# How an antibody meets an LprI-like bacterial protein, one change at a time

The target is a bacterial protein with a lysozyme inhibitor LprI-like N-terminal domain. The binder is an antibody Fv, a heavy and a light variable domain, marked here by the prefixes H: and L:. Residues without a prefix belong to the target. Numbering simply runs along each chain and follows no antibody scheme.

Target sequence: MSSFRHVVIAGLMAAIVQPVLAADEGLSQTFATCMDQAGGVTPSMVECMNAETERQDVRLNKTYKDIMAGLSPERKKQLQEAQRLWLKYRKANCDFYYDPDGGTIARVSANDCFMSATAARAKELEAFKQQE

Starting design: VH: EVQLQESGPSLVKPSQTLSLTCSVTGDLFIFERWSWIRKFPGNKLEYMGYIDFDDETIYHPSLKSRISITRDTSKNQYYLQLNSVTTEDTATYYCASDDRGVWGAGTTVTVSS VL: DIVLTQSPATLSVTPGDSVSLSCRASQSVGDNLHWYQQKSHESPRLLIKYASIRASGIPSRFSGSGSGTDFTLSINSVETEDFGMYFCQQSRSDLLTFGGGTKLEIK

Predicted complex (target, then binder):
């Protein structure tokens, strides 16, 4: 056995890797309920994901505004540049998932990309705000 | 909810500059693309361009030499200037939030001597 | 420029009829295709975003379908307040473009 401690050291990484990451992204309970009700039906799942992306955009916008209010002018410029590049990256990256021949799975994958990227960015900025 | 309202002259003479203001109220999004769109007689829509939150602009190629879109974040306003207008610039002008698909009420501008 | 071609140009119907409006893109836009309604003397109102997602507050009689180059707006059981112009718009590129519109009018 080994070790339980090797699993804990690697398992600190494995315990960290448990699906806590989905909970750590801060997706809403409203999204979870919506997906349960969608029952694997693509149009319903896409609606759930789009609605959650909108909620996550609000979260991201609020956190960005709060950080900007406390930054010096030079630091404001740095964050503006990073955010502009991130917005362009999100669109380009997630639009790549819209394979014109990929059917309904491509649509689900693209919407999941928008939702997950937005939640992750909001969380990243929230972590910066917590440090001050 | 975001609300947009256009203001400016309804009549402009040929060769002059058309200047319009868009006033934005309500729930403001920092990451918005703020655009100008016009509707010609005959219901044709033309996307004129946008300004985003870090002042990047994109303009319709046919307008690039005479259009300017700017903003004043302290007033929550953004502006259209269209230089050297002709009668072909007669249209209803709208400001819009591209990301939310929300448009102002529109203002009709006639270019005539 | 991505050209959007809408058909028919005019559609005359009686309230209660179900209709379909077509939008074809000159190149693939994926799901970056949106539908607007503009009634007389009003500003455009977003109906459908990303080909198939109803905007907030839009009645369920409106639905969108398609992807890539061929898109359809469907209205089940047209109501009297639905008459007006319908435009498709793409957002695949930063330079947005619109279709020429379909006029939905009472027969």

The site is mostly helical and rich in charge. In the starting design, the first two heavy-chain loops lie over it. H:Phe29, H:Ile30 and H:Phe31 cover the stretch from Asp57 to Lys65, while H:Phe53 packs on Gln83, Arg84 and Leu87. H:Asp54 pairs with Arg84, and H:Glu56 with Lys88.

The light chain covers the rest. L:Asp31 pairs with Arg107 and touches Tyr98, L:Asn32 hydrogen-bonds to Asp95, L:Lys49 pairs with Glu54, and L:Ile53 packs on Val46 and Asn50.

Every structure and every effect on binding described here is a model's reasonable guess, not a laboratory measurement. Each design is compared with the baseline, the best design so far.

## 1. L:Asn32Asp

Q: Does binding survive L:Asn32Asp, in the first light-chain loop, intact?

A: No, it is predicted to weaken, so the baseline stays. L:Asn32 hydrogen-bonds to Asp95. L:Asp32 reaches a salt bridge with Lys91 instead, but sits close to Asp95 with the same negative charge. The backbone hydrogen bond from L:Ser91 to Lys91 also disappears. Repulsion from Asp95 probably costs more than the new salt bridge returns.

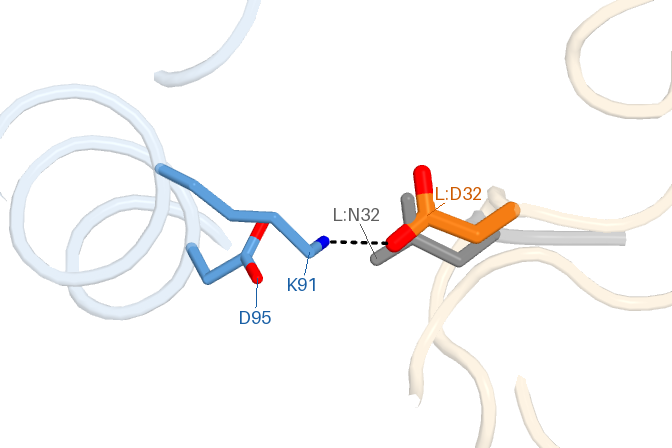
L:Asn32Asp beside Lys91 and Asp95, with the old side chain in gray, the new one in orange and the target's residues in blue. Only one of the repeated predictions is pictured each time, with dashes for its possible hydrogen bonds; the text follows the consensus of the predictions, so the two can differ.

## 2. L:Ser28Thr/L:Asp31Asn

Q: Would L:Ser28Thr/L:Asp31Asn, two changes in the first light-chain loop, likely compromise the hold of the binder on the target?

A: Unlikely; the predicted hold stays about the same, and so does the baseline. L:Ser28 only grazes Pro100, and L:Thr28 makes no lasting contact. L:Asp31 touches Tyr98 and Arg107 and forms a salt bridge with Arg107. L:Asn31, having no charge, keeps only the Tyr98 contact. The salt bridge may be worth little here, though with two changes made together that stays tentative.

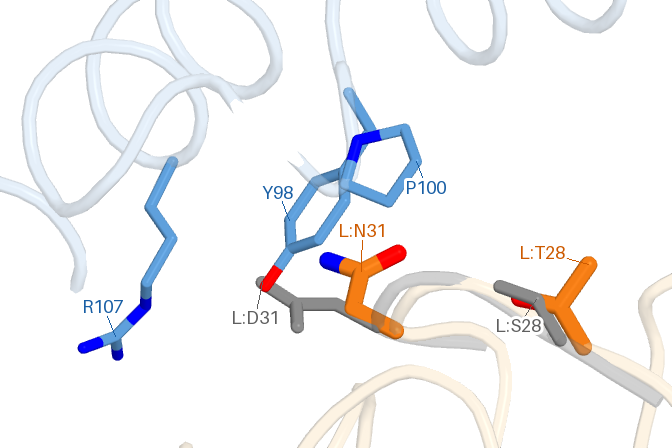
L:Ser28Thr/L:Asp31Asn with Tyr98, Pro100 and Arg107.

## 3. H:Ile30Leu/L:Asp31Phe

Q: Does H:Ile30Leu/L:Asp31Phe, one change in the first loop of each chain, make this binder stickier to the target?

A: No, it is predicted to be about equally sticky, and the baseline is kept. H:Leu30 holds the backbone hydrogen bond to Asn61 and the packing on Tyr64 and Lys65, losing only the packing on Asn61. L:Phe31 gives up the salt bridge with Arg107 and instead packs on Tyr98, Ala110 and Phe114. One plausible reading is that greasy and aromatic contact makes up for the lost charge pair.

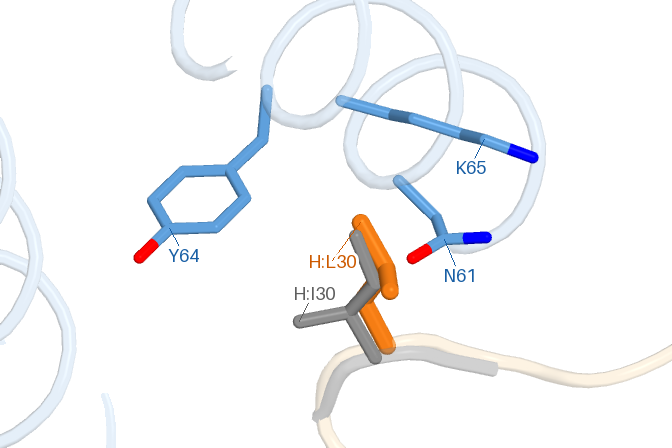
H:Ile30Leu with Asn61, Tyr64 and Lys65.

## 4. H:Phe29His

Q: Does binding survive H:Phe29His, in the first heavy-chain loop, intact?

A: Yes, intact as far as the prediction goes, with no gain, so the baseline is unchanged. H:Phe29 packs on Asp57, Val58 and Asn61, whereas the smaller, more polar H:His29 only brushes Asn61. Losing that much contact at no predicted cost suggests that the aromatic ring contributes little at this position.

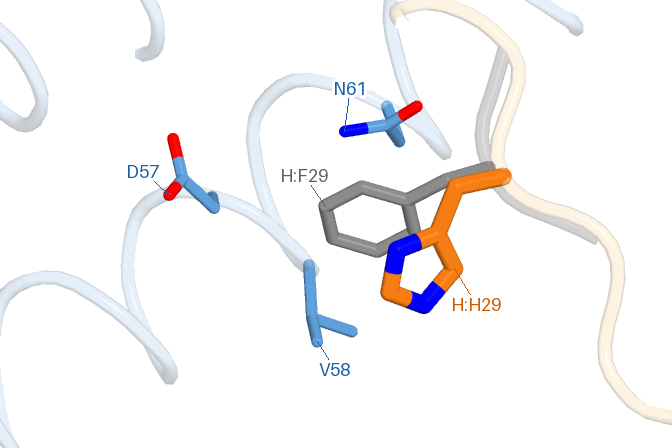
H:Phe29His with Asp57, Val58 and Asn61.

## 5. H:Ile30Ala/H:Arg33Asp

Q: Would H:Ile30Ala/H:Arg33Asp, both in the first heavy-chain loop, likely compromise the hold of the binder on the target?

A: Unlikely; the hold is predicted to stay about the same, and the baseline remains. H:Ala30 keeps the backbone hydrogen bond to Asn61 and the packing on Tyr64 and Lys65. H:Arg33 sits near Lys88, positive beside positive; H:Asp33 removes that clash of charge but finds no lasting partner. Two hydrogen bonds appear nearby, from the H:Leu28 backbone to Lys65 and from H:Asp54 to Gln80. The contacts don't show why these gains bring no benefit.

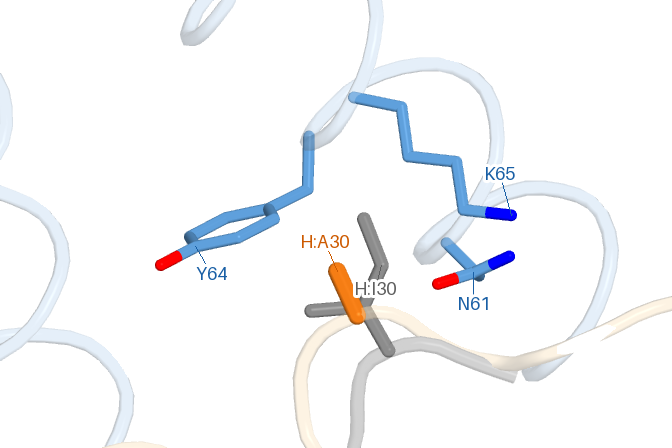
H:Ile30Ala with Asn61, Tyr64 and Lys65.

## 6. H:Phe29Leu/H:Ile30Ala

Q: Does H:Phe29Leu/H:Ile30Ala, a neighboring pair in the first heavy-chain loop, make this binder stickier to the target?

A: Yes, stickier by prediction, and this design becomes the new baseline. H:Leu29 keeps the packing on Asn61 but leaves Asp57 and Val58. H:Ala30 again holds its backbone hydrogen bond to Asn61 and its packing on Tyr64 and Lys65. The H:Leu28 backbone now bonds to Lys65, and L:Ser67 packs on Arg107. Smaller side chains may let the loop sit closer, but the contacts don't prove it, and the two changes can't be credited separately.

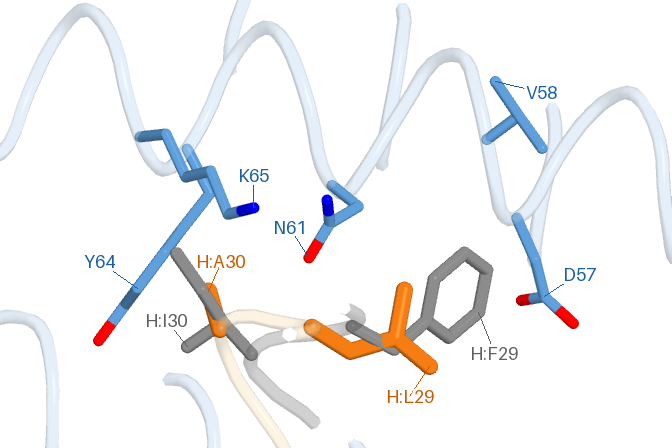
H:Phe29Leu/H:Ile30Ala with Asp57, Val58, Asn61, Tyr64 and Lys65.

## 7. L:Ser91Tyr

Q: Does binding survive L:Ser91Tyr, in the third light-chain loop, intact?

A: No, the model expects it to weaken, and the baseline stands. The backbone hydrogen bond to Lys91 persists, and the new ring packs on Lys91 as well. L:Tyr50, L:Ile53 and L:Arg54 also gain contacts, with Tyr98, Val46 and Glu47. Elsewhere, H:Phe53 loses its backbone hydrogen bond to Gln80, H:Glu56 its salt bridge with Lys88, and L:Asp31 its packing on Arg107. The likeliest reason is size: a bulky ring here may push the neighboring contacts out of place.

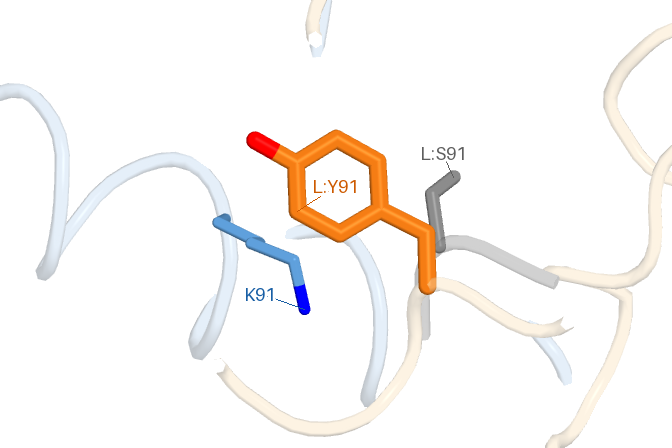
L:Ser91Tyr with Lys91.

## 8. L:Asp31Phe/L:Asn32Tyr

Q: Would L:Asp31Phe/L:Asn32Tyr, side by side in the first light-chain loop, likely compromise the hold of the binder on the target?

A: Unlikely; the hold is predicted to tighten, and this design is the new baseline. L:Phe31 trades the salt bridge with Arg107 for packing on Tyr98, Arg107 and Ala110. L:Tyr32 keeps the hydrogen bond to Asp95 and adds packing on Lys91 and Asp95. H:Phe53 and H:Glu56 lose the same two contacts as in the previous design, so those losses alone needn't be decisive. Broad aromatic contact probably helps, with the credit shared by the pair.

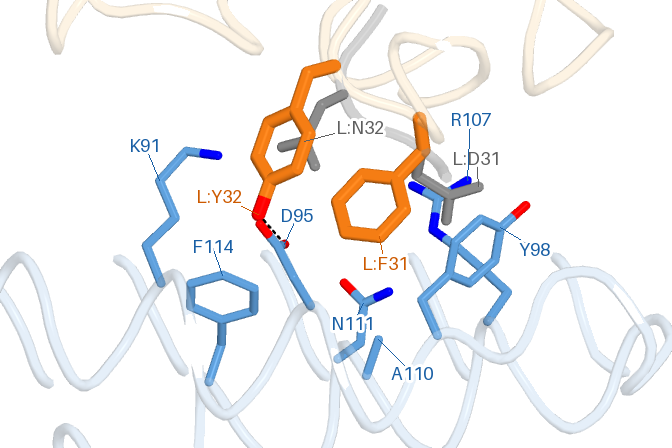
L:Asp31Phe/L:Asn32Tyr with Lys91, Asp95, Tyr98, Arg107, Ala110, Asn111 and Phe114.

## 9. L:Lys49Glu

Q: Does L:Lys49Glu, a framework change beside the second light-chain loop, make this binder stickier to the target?

A: No, it is predicted to be far less sticky, and the baseline holds. L:Lys49 forms a salt bridge with Glu54. With L:Glu49 the model no longer settles on a trustworthy placement of the binder, so no new contacts can be read. Reversing the charge sets negative against negative at Glu54, which is the probable cause.

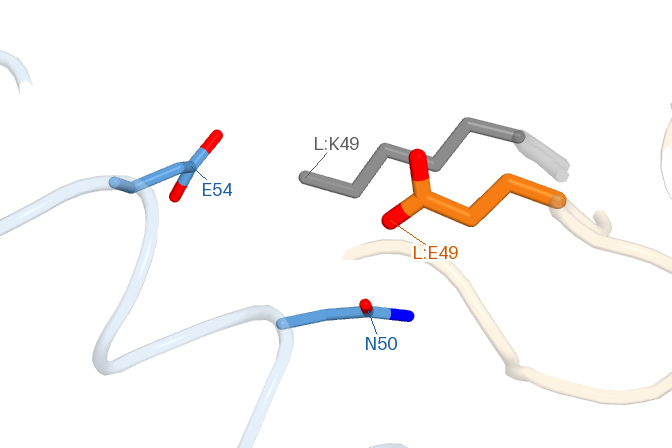
L:Lys49Glu with Asn50 and Glu54.

## 10. H:Phe53Val/L:Ser52Asp

Q: Does binding survive H:Phe53Val/L:Ser52Asp, one change in the second loop of each chain, intact?

A: No, it is predicted to weaken greatly, and the baseline is retained. H:Phe53 packs on Gln83, Arg84 and Leu87, while the smaller H:Val53 only skims Gln80 and Arg84. L:Asp52 gains a salt bridge with Arg107, and L:Arg54 one with Glu47, yet the whole binder shifts on the target. Lost aromatic bulk at H:53 is the likelier culprit, though the pair was not separated.

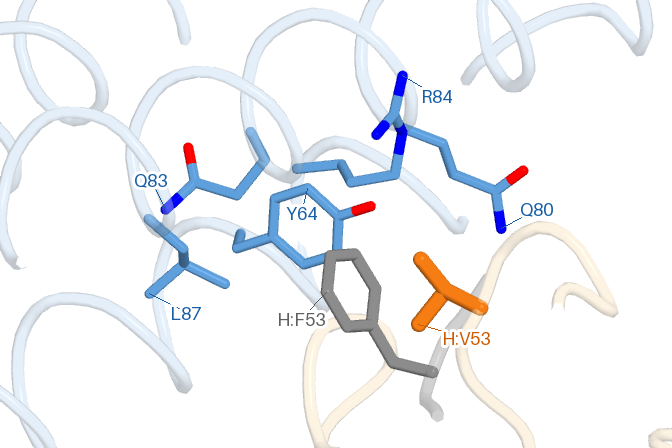
H:Phe53Val with Tyr64, Gln80, Gln83, Arg84 and Leu87.

## 11. L:Gly30Leu

Q: Would L:Gly30Leu, in the first light-chain loop, likely compromise the hold of the binder on the target?

A: Unlikely; the hold is predicted to tighten, making this the new baseline. L:Gly30 has no side chain and hardly meets Tyr98. L:Leu30 packs on both Asp95 and Tyr98. H:Phe53 also gains packing on Gln80, and L:Arg92 no longer crowds the like-charged Lys91. As a lone change, it earns the credit, probably by filling space beside Tyr98 with a greasy side chain.

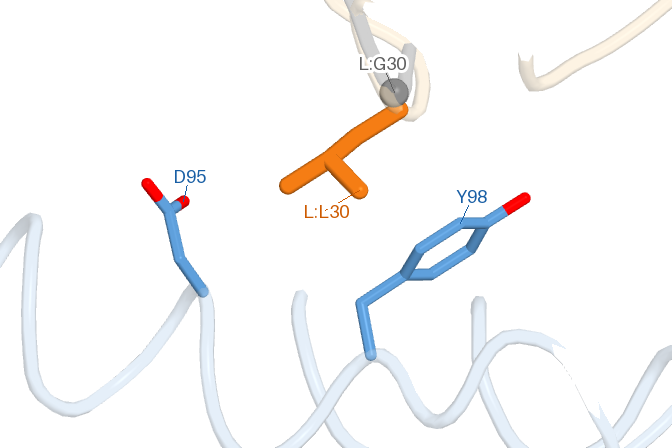
L:Gly30Leu with Asp95 and Tyr98.

## 12. L:Tyr32Arg/L:Tyr50Ala

Q: Does L:Tyr32Arg/L:Tyr50Ala, in the first and second light-chain loops, make this binder stickier to the target?

A: No, less sticky by prediction, so the baseline stays put. L:Arg32 forms a salt bridge with Asp95 but lies against Lys91, which is also positive. L:Ala50 keeps the backbone hydrogen bond to Arg107, and L:Ser91 regains one to Lys91. The repulsion at Lys91 is a reasonable suspect, but losing either tyrosine could matter.

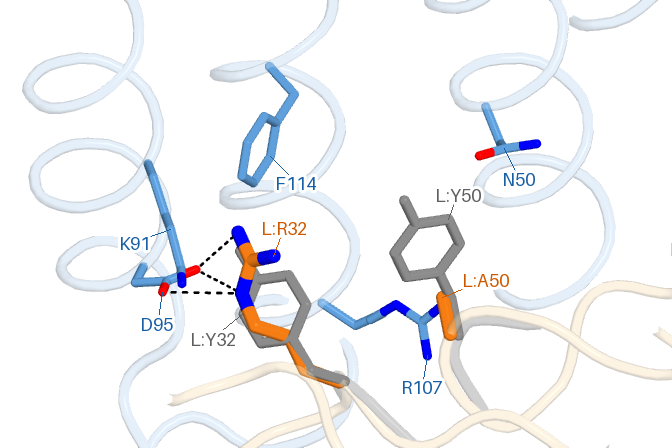
L:Tyr32Arg/L:Tyr50Ala with Asn50, Lys91, Asp95, Arg107 and Phe114.

## 13. H:Glu56Lys

Q: Does binding survive H:Glu56Lys, in the second heavy-chain loop, intact?

A: Yes, intact in the model's view, but no better, so the baseline carries on. H:Glu56 has a salt bridge with Lys88. H:Lys56 loses it and packs on Arg84 despite the matching charge. That packing may offset part of the loss, but the contacts don't fully explain so mild a result.

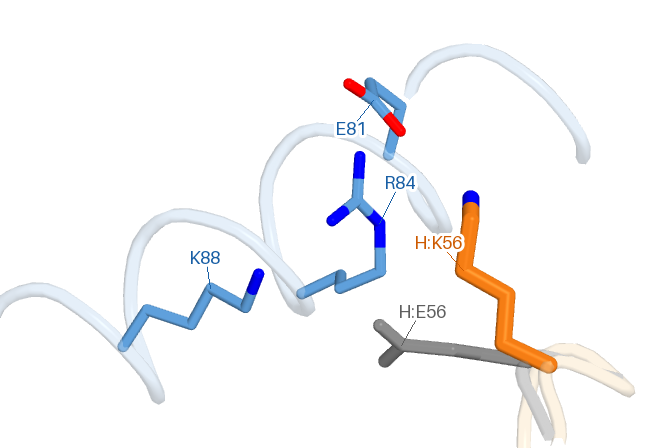
H:Glu56Lys with Glu81, Arg84 and Lys88.

## 14. L:Ser91Gln

Q: Would L:Ser91Gln, in the third light-chain loop, likely compromise the hold of the binder on the target?

A: Unlikely; the hold is predicted to stay about the same, and the baseline is not replaced. Both L:Ser91 and L:Gln91 make only slight contact with Lys91. An uncharged, flexible side chain probably neither gains nor disturbs much here.

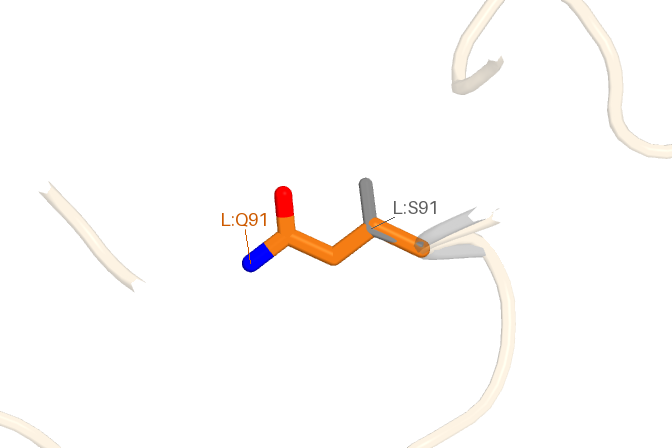
L:Ser91Gln, with no target residue close enough to be drawn.

## The final design

The best design overall is the one from L:Gly30Leu, which also carries H:Phe29Leu/H:Ile30Ala and L:Asp31Phe/L:Asn32Tyr. It is predicted to bind far better than the starting design.

Final design: VH: EVQLQESGPSLVKPSQTLSLTCSVTGDLLAFERWSWIRKFPGNKLEYMGYIDFDDETIYHPSLKSRISITRDTSKNQYYLQLNSVTTEDTATYYCASDDRGVWGAGTTVTVSS VL: DIVLTQSPATLSVTPGDSVSLSCRASQSVLFYLHWYQQKSHESPRLLIKYASIRASGIPSRFSGSGSGTDFTLSINSVETEDFGMYFCQQSRSDLLTFGGGTKLEIK

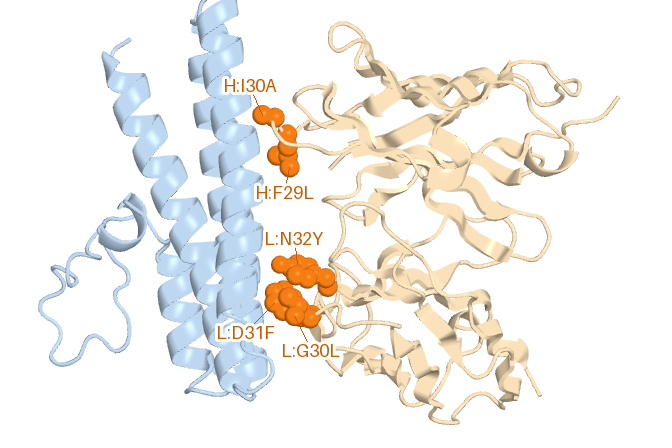
The whole final complex, with the target in pale blue, the binder in pale orange and the side chains that differ from the start as orange spheres.

## What this target wants from a binder

The predictions favor a greasy, partly aromatic first light-chain loop against Tyr98, Asp95 and Arg107. Leucine at L:30 has the clearest support. Phenylalanine at L:31 does well beside tyrosine at L:32, but shows no gain when paired with H:Ile30Leu. At L:32, a side chain that hydrogen-bonds to Asp95 without carrying charge looks best: aspartate meets Asp95's own charge, and arginine, tested only alongside L:Tyr50Ala, meets that of Lys91.

On the heavy chain, a large aromatic at H:53 seems important for packing on Gln83, Arg84 and Leu87, though its loss was tested only in a pair. Small greasy residues at H:29 and H:30 are favored together, with the H:30 backbone still bonding to Asn61.

Charge matters most at L:49, where a positive side chain should face Glu54 and a negative one is best avoided. H:56 tolerates even a reversed charge. L:91 accepts serine or glutamine, but bulky tyrosine is predicted to hurt.